The target is a DUF302 domain-containing protein.

Target sequence: MKVSLSTTREKTTLAPTQLLIFGNPKVGTPLMKCGRTVAIDLPQKLLVWQNSEGTTSVAYNDPVYLGKRHQLSQACNALLKKVAGVLEAIALDAIR

Starting nanobody, numbered sequentially along the chain: EVQLQASGGGFVQPGGSLRLSCAASGADIGQGVTGWFRQAPGKEREFVSAINTRGEVTHYYADSVKGRFTISRDNSKNTVYLQMNSLRAEDTATYYCAWLDRKGKFVFKAYWGQGTQVTVSS

This is the structural model for those sequences.
């Protein structure tokens, strides 16, 4: 799901910004089994915008951050690497 | 100021090999994700390969190039390479390198190099 974010106010604007929201139960359910509270950070989201100089920026929740935020055990590291790979692929696709 | 310079393109016969280089200045290319993309005339730009250097080094390849292309990095030269073997006519394209610079825990900024032309023809 893609959501465009913009605002217009007197003398201020937000440059075009896109929020991609995506989920895969085959990834999300195992993450929640590692630590149920991770659900507050799901579905995965990726923010994309162009900077004033024309470059593109991408932002998303780092799986290392999610592991620390939710105190996930080392047994979940393989799953977190899989999530990182998916996010990196989406980030690369978003700047294509 | 970050600059990426892609080079190493050329003309080659099918089955031949080329090595592309993406040399960076103004940044440490090992602090993010470097990707190769290609664009043939009349087609959209497509992903080819990427190398991530956060923690354990991870390599990614599009299905169309798996087994034929190898991405690697030389940190001493701040350069990422794409070794292209067993080249085919469908690999003909302008190749671009891009780098996602990690600006924090969750933000990346994309930088693009100029393209280098690869032509595979009899």
């Amino acid at each position: 799901m893609k959501v465009s974010l913009s605002t217009t106010r007197e003398k201020t604007t937000l440059a075009p910004t896109q929020l991609l929201i995506f989920g895969n139960p085959k990834v999300g359910t195992p993450l929640m089994k590692c630590g149920r509270t991770v659900a507050i950070d799901l579905p995965q989201k990726l923010l994309v915008w162009q900077n004033s100089e024309g470059t593109t920026s991408v932002a998303y929740n780092d799986p290392v951050y999610l592991g620390k935020r939710h105190q996930l055990s080392q047994a979940c590291n393989a799953l977190l690497k899989k999530v990182a790979g998916v996010l990196e692929a989406i980030a690369l696709d978003a700047i294509r | 100021e970050v600059q990426l310079q892609a080079s190493g393109g050329g003309f080659v016969q099918p089955g031949g090999s080329l090595r592309l280089s993406c040399a960076a200045s103004g940044a440490d290319i090992g602090q993010g994700v470097t990707g190769w993309f290609r664009q043939a005339p009349g087609k959209e730009r497509e992903f080819v390969s990427a190398i991530n250097t956060r923690g354990e080094v991870t390599h990614y390849y599009a299905d169309s190039v798996k087994g034929r292309f190898t991405i690697s990095r030389d940190n001493s030269k701040n350069t990422v390479y794409l070794q292209m073997n067993s080249l085919r006519a469908e690999d003909t394209a302008t190749y671009y390198c891009a780098w996602l610079d990690r600006k924090g825990k969750f933000v990346f900024k994309a930088y693009w190099g100029q393209g280098t032309q690869v032509t595979v023809s009899s």

All structures and binding outcomes here are computed predictions, and none comes from an assay.

Is K109R a predicted upgrade over the starting design? No, it's a sideways move. In the binder's CDR3 loop, Lys109 forms a salt bridge with the target's Glu53 and rests against Thr55. Arginine keeps the charge but only grazes target Asn51 and Ser57, while binder Phe108 gains packing on Val58. The salt bridge seems dispensable, and the starting design remains the parent, the best candidate so far.

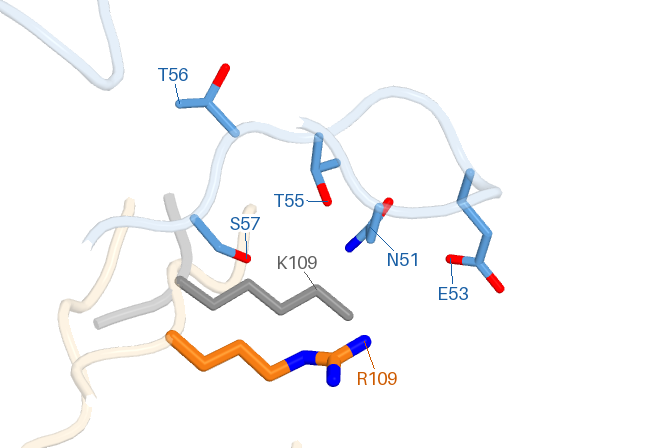
K109R near target Asn51, Glu53, Thr55 and Ser57, with the old side chain gray, the new one orange and target residues blue. In every panel, a dashed line is a polar contact in that particular model; the description keeps to bonds found in a majority of the models.

Suppose V107A is swapped in: would predicted binding improve? No, it's more of a wash. Val107, also in CDR3, brushes the target's Trp49, Val58 and Ala59. Alanine instead makes a backbone-to-backbone hydrogen bond with Val58, the kind that pairs neighbouring strands and needs no large side chain.

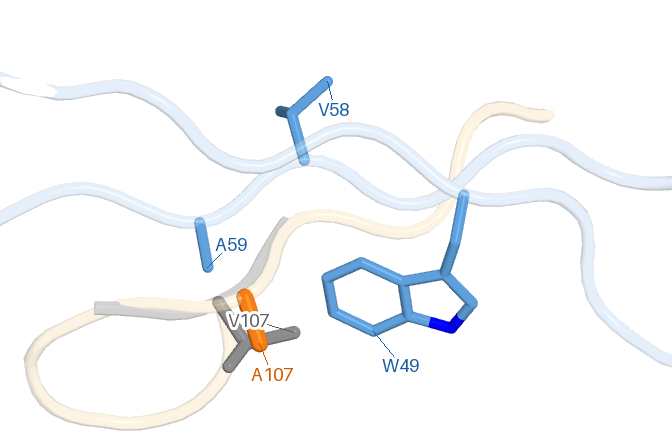
V107A beside target Trp49, Val58 and Ala59.

Does K105T favour binding or disfavour it? Neither, the prediction suggests. The binder's Lys105 in CDR3 only skims target Tyr60 and Asp62, so there is little to lose. Threonine stays in slight contact with Asp62, and binder Phe106 gains packing on that tyrosine.

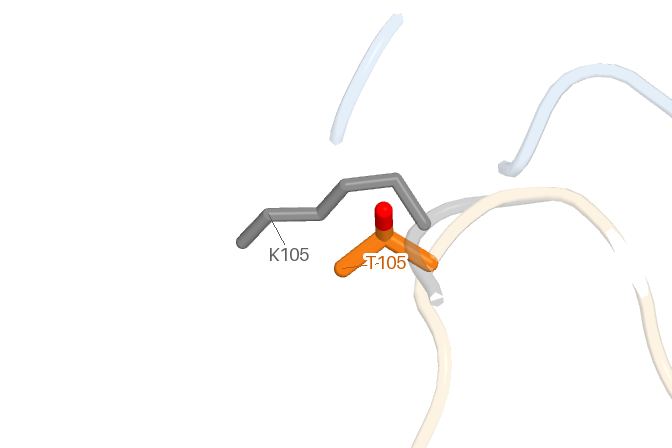
K105T, with no target residue close enough to be drawn.

Would the F106Y candidate bind more weakly than the parent, or more strongly? Probably neither; the two are modelled as roughly equal. Phenylalanine and tyrosine at this CDR3 position make the same backbone hydrogen bond with target Tyr60, which does not involve the added hydroxyl. A new salt bridge between binder Arg54 and target Glu88 brings no evident benefit.

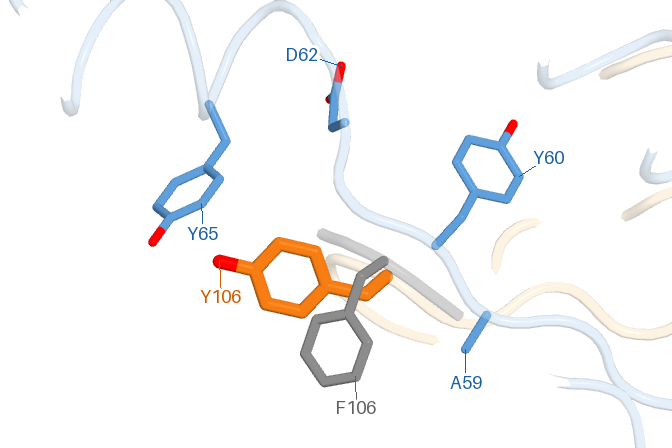
F106Y among target Ala59, Tyr60, Asp62 and Tyr65.

Does F106M make the binder less effective? No, it is predicted to be about equally effective. The backbone bond from Phe106 to target Tyr60 disappears, and the flexible methionine lies loosely near Ala59, Tyr60 and Asn61. Apparently neither the ring nor that bond is essential.

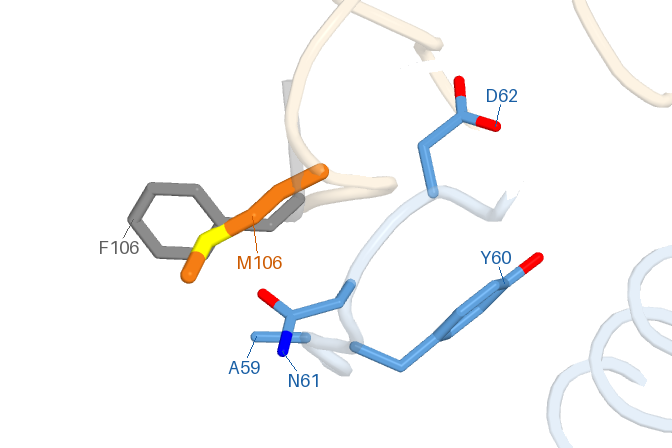
F106M near target Ala59, Tyr60, Asn61 and Asp62.

Is predicted binding impaired by K105S? No, it's preserved. Serine gives up the lysine's faint contact with target Tyr60 and keeps a faint one with Asp62. As with threonine, removing the positive charge costs nothing apparent, even near an acidic residue.

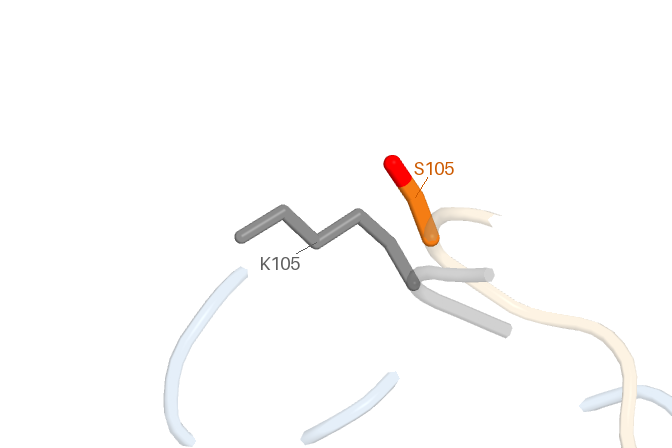
K105S, with no target residue near enough to show.

Is F108L an upgrade over the parent? Yes, it's a predicted upgrade, and this candidate becomes the new parent. Like Phe108, the leucine in CDR3 bonds backbone to backbone with target Val58 and packs against target Tyr60. The contacts therefore don't explain the gain, though a smaller, branched hydrophobic side chain may fit more comfortably here.

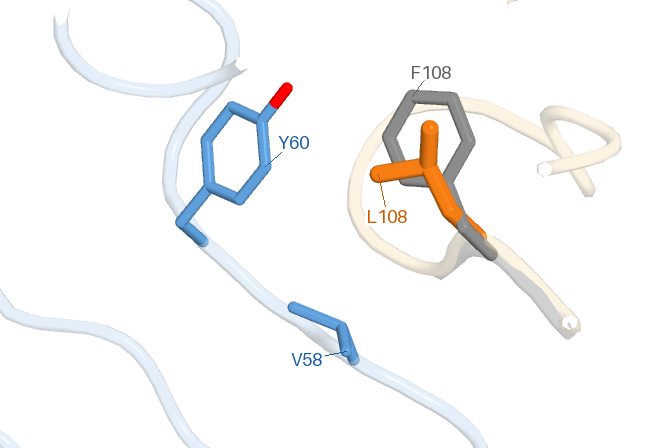
F108L against target Val58 and Tyr60.

Suppose T34S is added: would that be an upgrade? Yes, an upgrade in the prediction, so it is carried forward with F108L. Thr34 in CDR1 has no lasting contact with the target, and serine merely grazes Leu92.

The larger changes lie elsewhere. The binder's framework residues Phe37 and Phe47 now pack on target Asp93, and its Arg54 on Glu88. Meanwhile binder Phe37 leaves Ile95, Ala50 leaves Leu92, and Asn52 loses its hydrogen bond to Glu88. Removing a methyl group may let the binder settle differently against the target's helix.

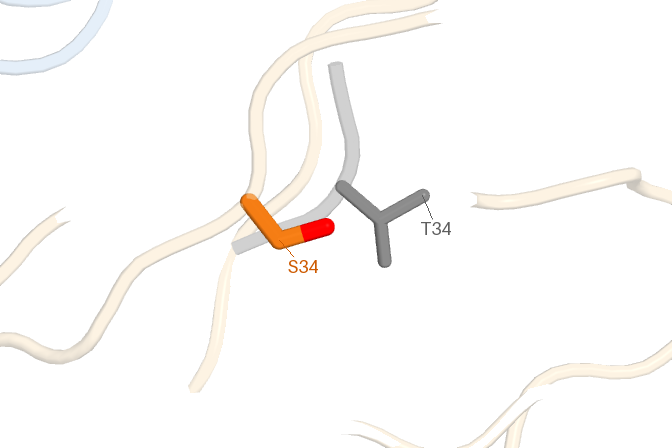
T34S, with no target residue within drawing distance.

Does N52H favour binding or disfavour it? It is predicted to disfavour it, and the parent keeps its asparagine. Asn52 in CDR2 hydrogen-bonds to the backbone of target Gly85 and packs on Glu88. Histidine retains the bond but packs on Gly85 instead. Its bulkier ring may sit awkwardly so close to the helix.

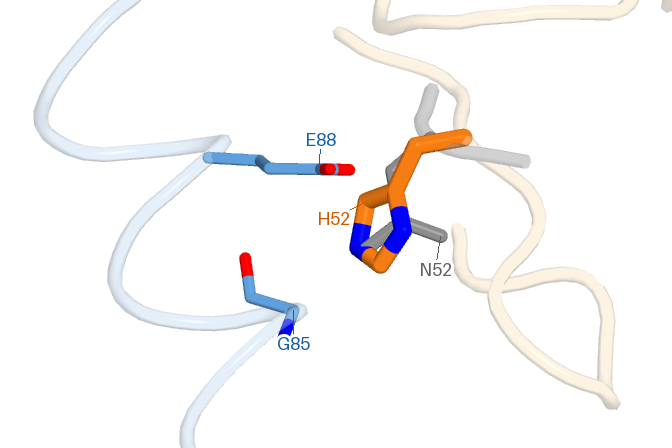
N52H beside target Gly85 and Glu88.

Would the N52P candidate bind more weakly than the parent, or more strongly? More strongly, by prediction, and it takes over as the parent. Proline cannot donate the hydrogen bond to target Gly85 and hardly reaches Glu88. Binder Arg54 also loses its salt bridge with Asp62 and its packing on Glu88, but the neighbouring Thr53 gains a hydrogen bond to Glu88. Since proline restricts the backbone, one plausible reading is that it holds CDR2 in a shape that suits the helix.

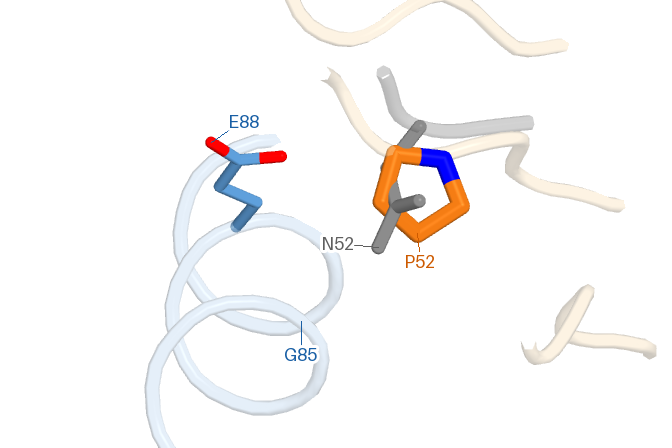
N52P beside target Gly85 and Glu88.

Does L108Y render the binder less effective? Yes, it is modelled as less effective, so leucine stays. Tyrosine keeps the backbone bond to target Val58 and the packing on target Tyr60. However, binder Leu100 loses its packing on Ile95, and Lys109's renewed contacts with Glu53 and Thr55 evidently do not compensate. Leucine has now outperformed both phenylalanine and tyrosine, which suggests that an aromatic ring is too bulky here.

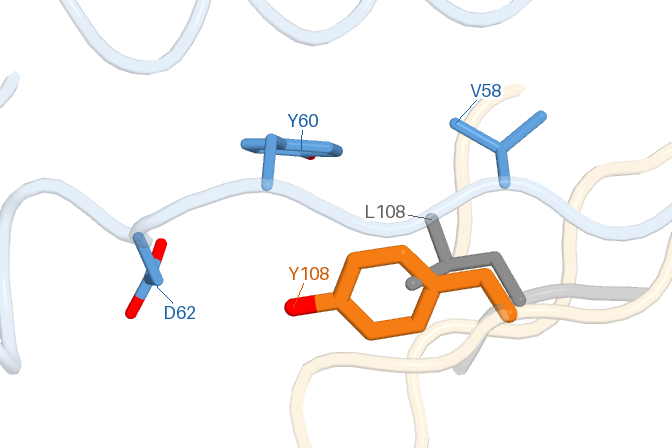
L108Y near target Val58, Tyr60 and Asp62.

Is binding impaired by T53V? No, it is expected to hold, and the parent is unchanged. Thr53 in CDR2 hydrogen-bonds to target Glu88 through both backbone and side chain, whereas valine, similar in shape but without a hydroxyl, keeps only the backbone bond. Binder Pro52 now packs on Glu88, and Arg54 packs on Ala84 and regains its salt bridge with Asp62, perhaps offsetting the loss.

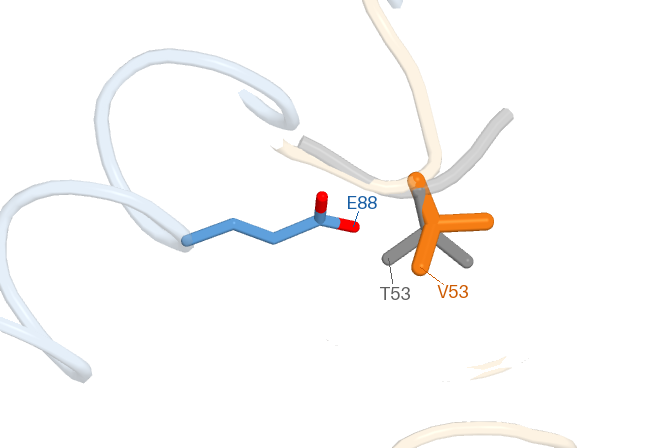
T53V next to target Glu88.

Is G55A an upgrade over the parent? No, it's predicted to be a sideways move. Gly55 in CDR2 brushes the target's Lys81, while alanine makes no consistent contact. The adjacent binder Glu56 gains a salt bridge with Lys81, without a clear benefit.

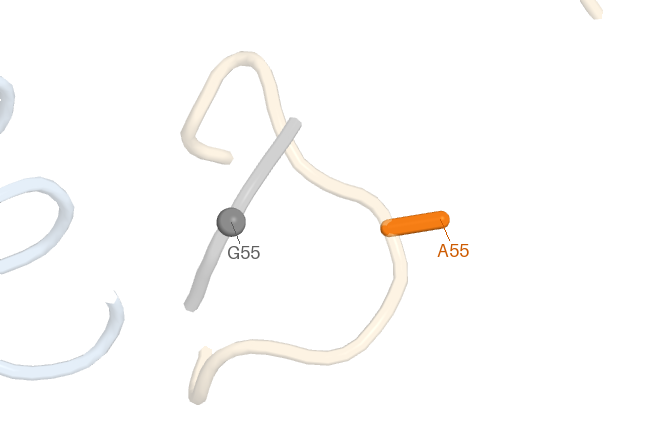
G55A, with the old binder laid onto the new pose and no target residue close enough to be drawn.

Suppose L100D is swapped in: would that be an upgrade? No, it's a large predicted downgrade, and the substitution is dropped. Leu100 in CDR3 nestles against the target's Ala91, Leu92 and Ile95, a hydrophobic patch on the helix. Aspartate makes no stable contact, probably because its charge is costly to bury against such a surface.

The disruption spreads: binder Arg102 loses its salt bridges with Asp62 and Glu88, and Ala110 its backbone bond with Thr56. Binder Leu108 picks up packing on Ala91 and Ile95, and Arg54 on Lys81, but these do not rescue the candidate.

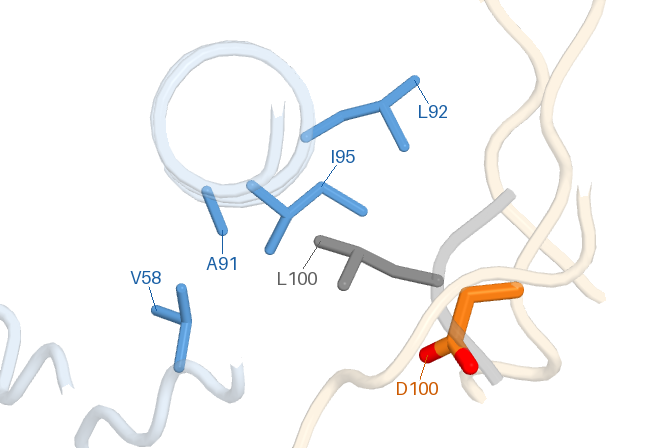
L100D among target Val58, Ala91, Leu92 and Ile95.

Does G35Y favour binding or disfavour it? It heavily disfavours predicted binding, and glycine is retained. Gly35 in CDR1 lightly touches target Leu92. With tyrosine there, no reliable bound arrangement emerges, so new contacts cannot be described. The likely reason is that the helix lies too close to leave room for a large ring.

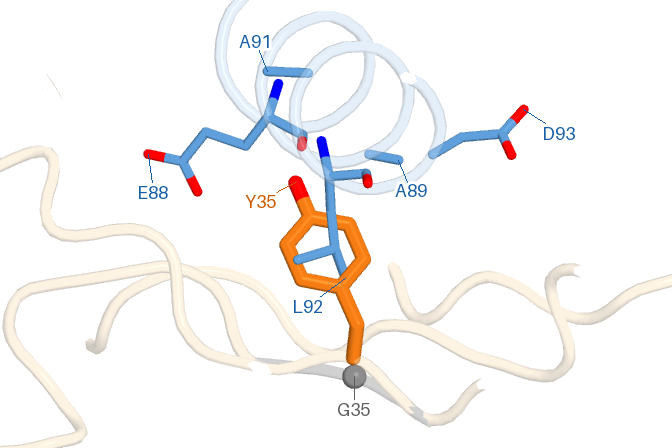
G35Y, laid onto the earlier design's pose, with target Glu88, Ala89, Ala91, Leu92 and Asp93.

Would the E56D candidate bind more weakly than the parent, or more strongly? Probably neither; the predictions are about level, and the parent stands. Glu56 in CDR2 packs on target Lys81, and the shorter aspartate forms a salt bridge with it. Binder Val57 and Arg54 also pack on that lysine, but the arginine brings a like charge close, which may cancel any gain.

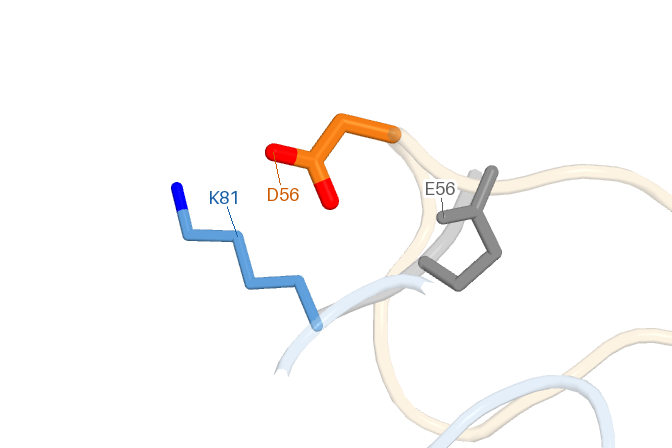
E56D beside target Lys81, with the old binder laid onto the new pose.

The best design overall carries T34S + N52P + F108L. It is predicted to bind far better than the starting nanobody, although confidence in its modelled interface is only moderate.

Final sequence: EVQLQASGGGFVQPGGSLRLSCAASGADIGQGVSGWFRQAPGKEREFVSAIPTRGEVTHYYADSVKGRFTISRDNSKNTVYLQMNSLRAEDTATYYCAWLDRKGKFVLKAYWGQGTQVTVSS

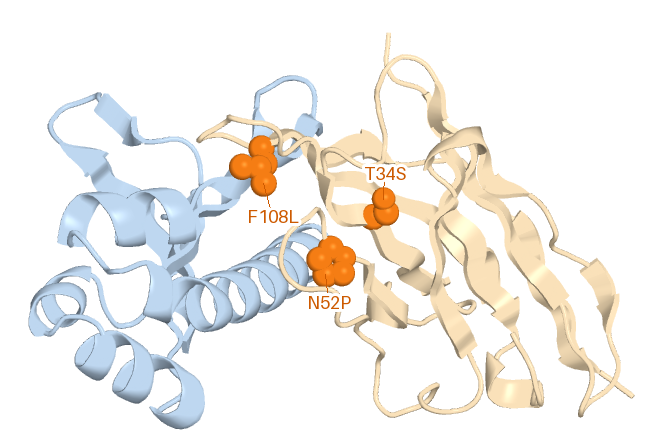
The whole final complex, with the target pale blue, the binder pale orange and the side chains that differ from the start as orange spheres.

The predictions favour a binder that covers the target's hydrophobic helix face while pairing with a nearby strand. On the helix, binder Leu100 meets Ala91, Leu92 and Ile95, and appears to need a nonpolar side chain. The binder's Val33, Phe37, Phe47 and Trp112 extend the packing from Glu88 to Arg96, and its own Tyr60 lies on Gly85, Val86 and Ala89. Along the strand, binder Leu108 and Ala110 make backbone bonds to Val58 and Thr56, with leucine preferred to the aromatics tried at 108.

The favoured side chains at binder positions 34 and 52 are serine and proline, which may work through fit and loop shape, since they scarcely touch the target. Binder Thr53 hydrogen-bonds to Glu88, though its hydroxyl seems optional, and Arg102 supplies positive charge to Asp62 and Glu88. Binder positions 55, 56, 105, 106, 107 and 109 tolerate the substitutions tried, and an extra salt bridge is no guarantee of a better prediction. What the predictions advise against is histidine at 52, a ring at 108 and, most of all, a negative charge at 100 or a bulky side chain at 35.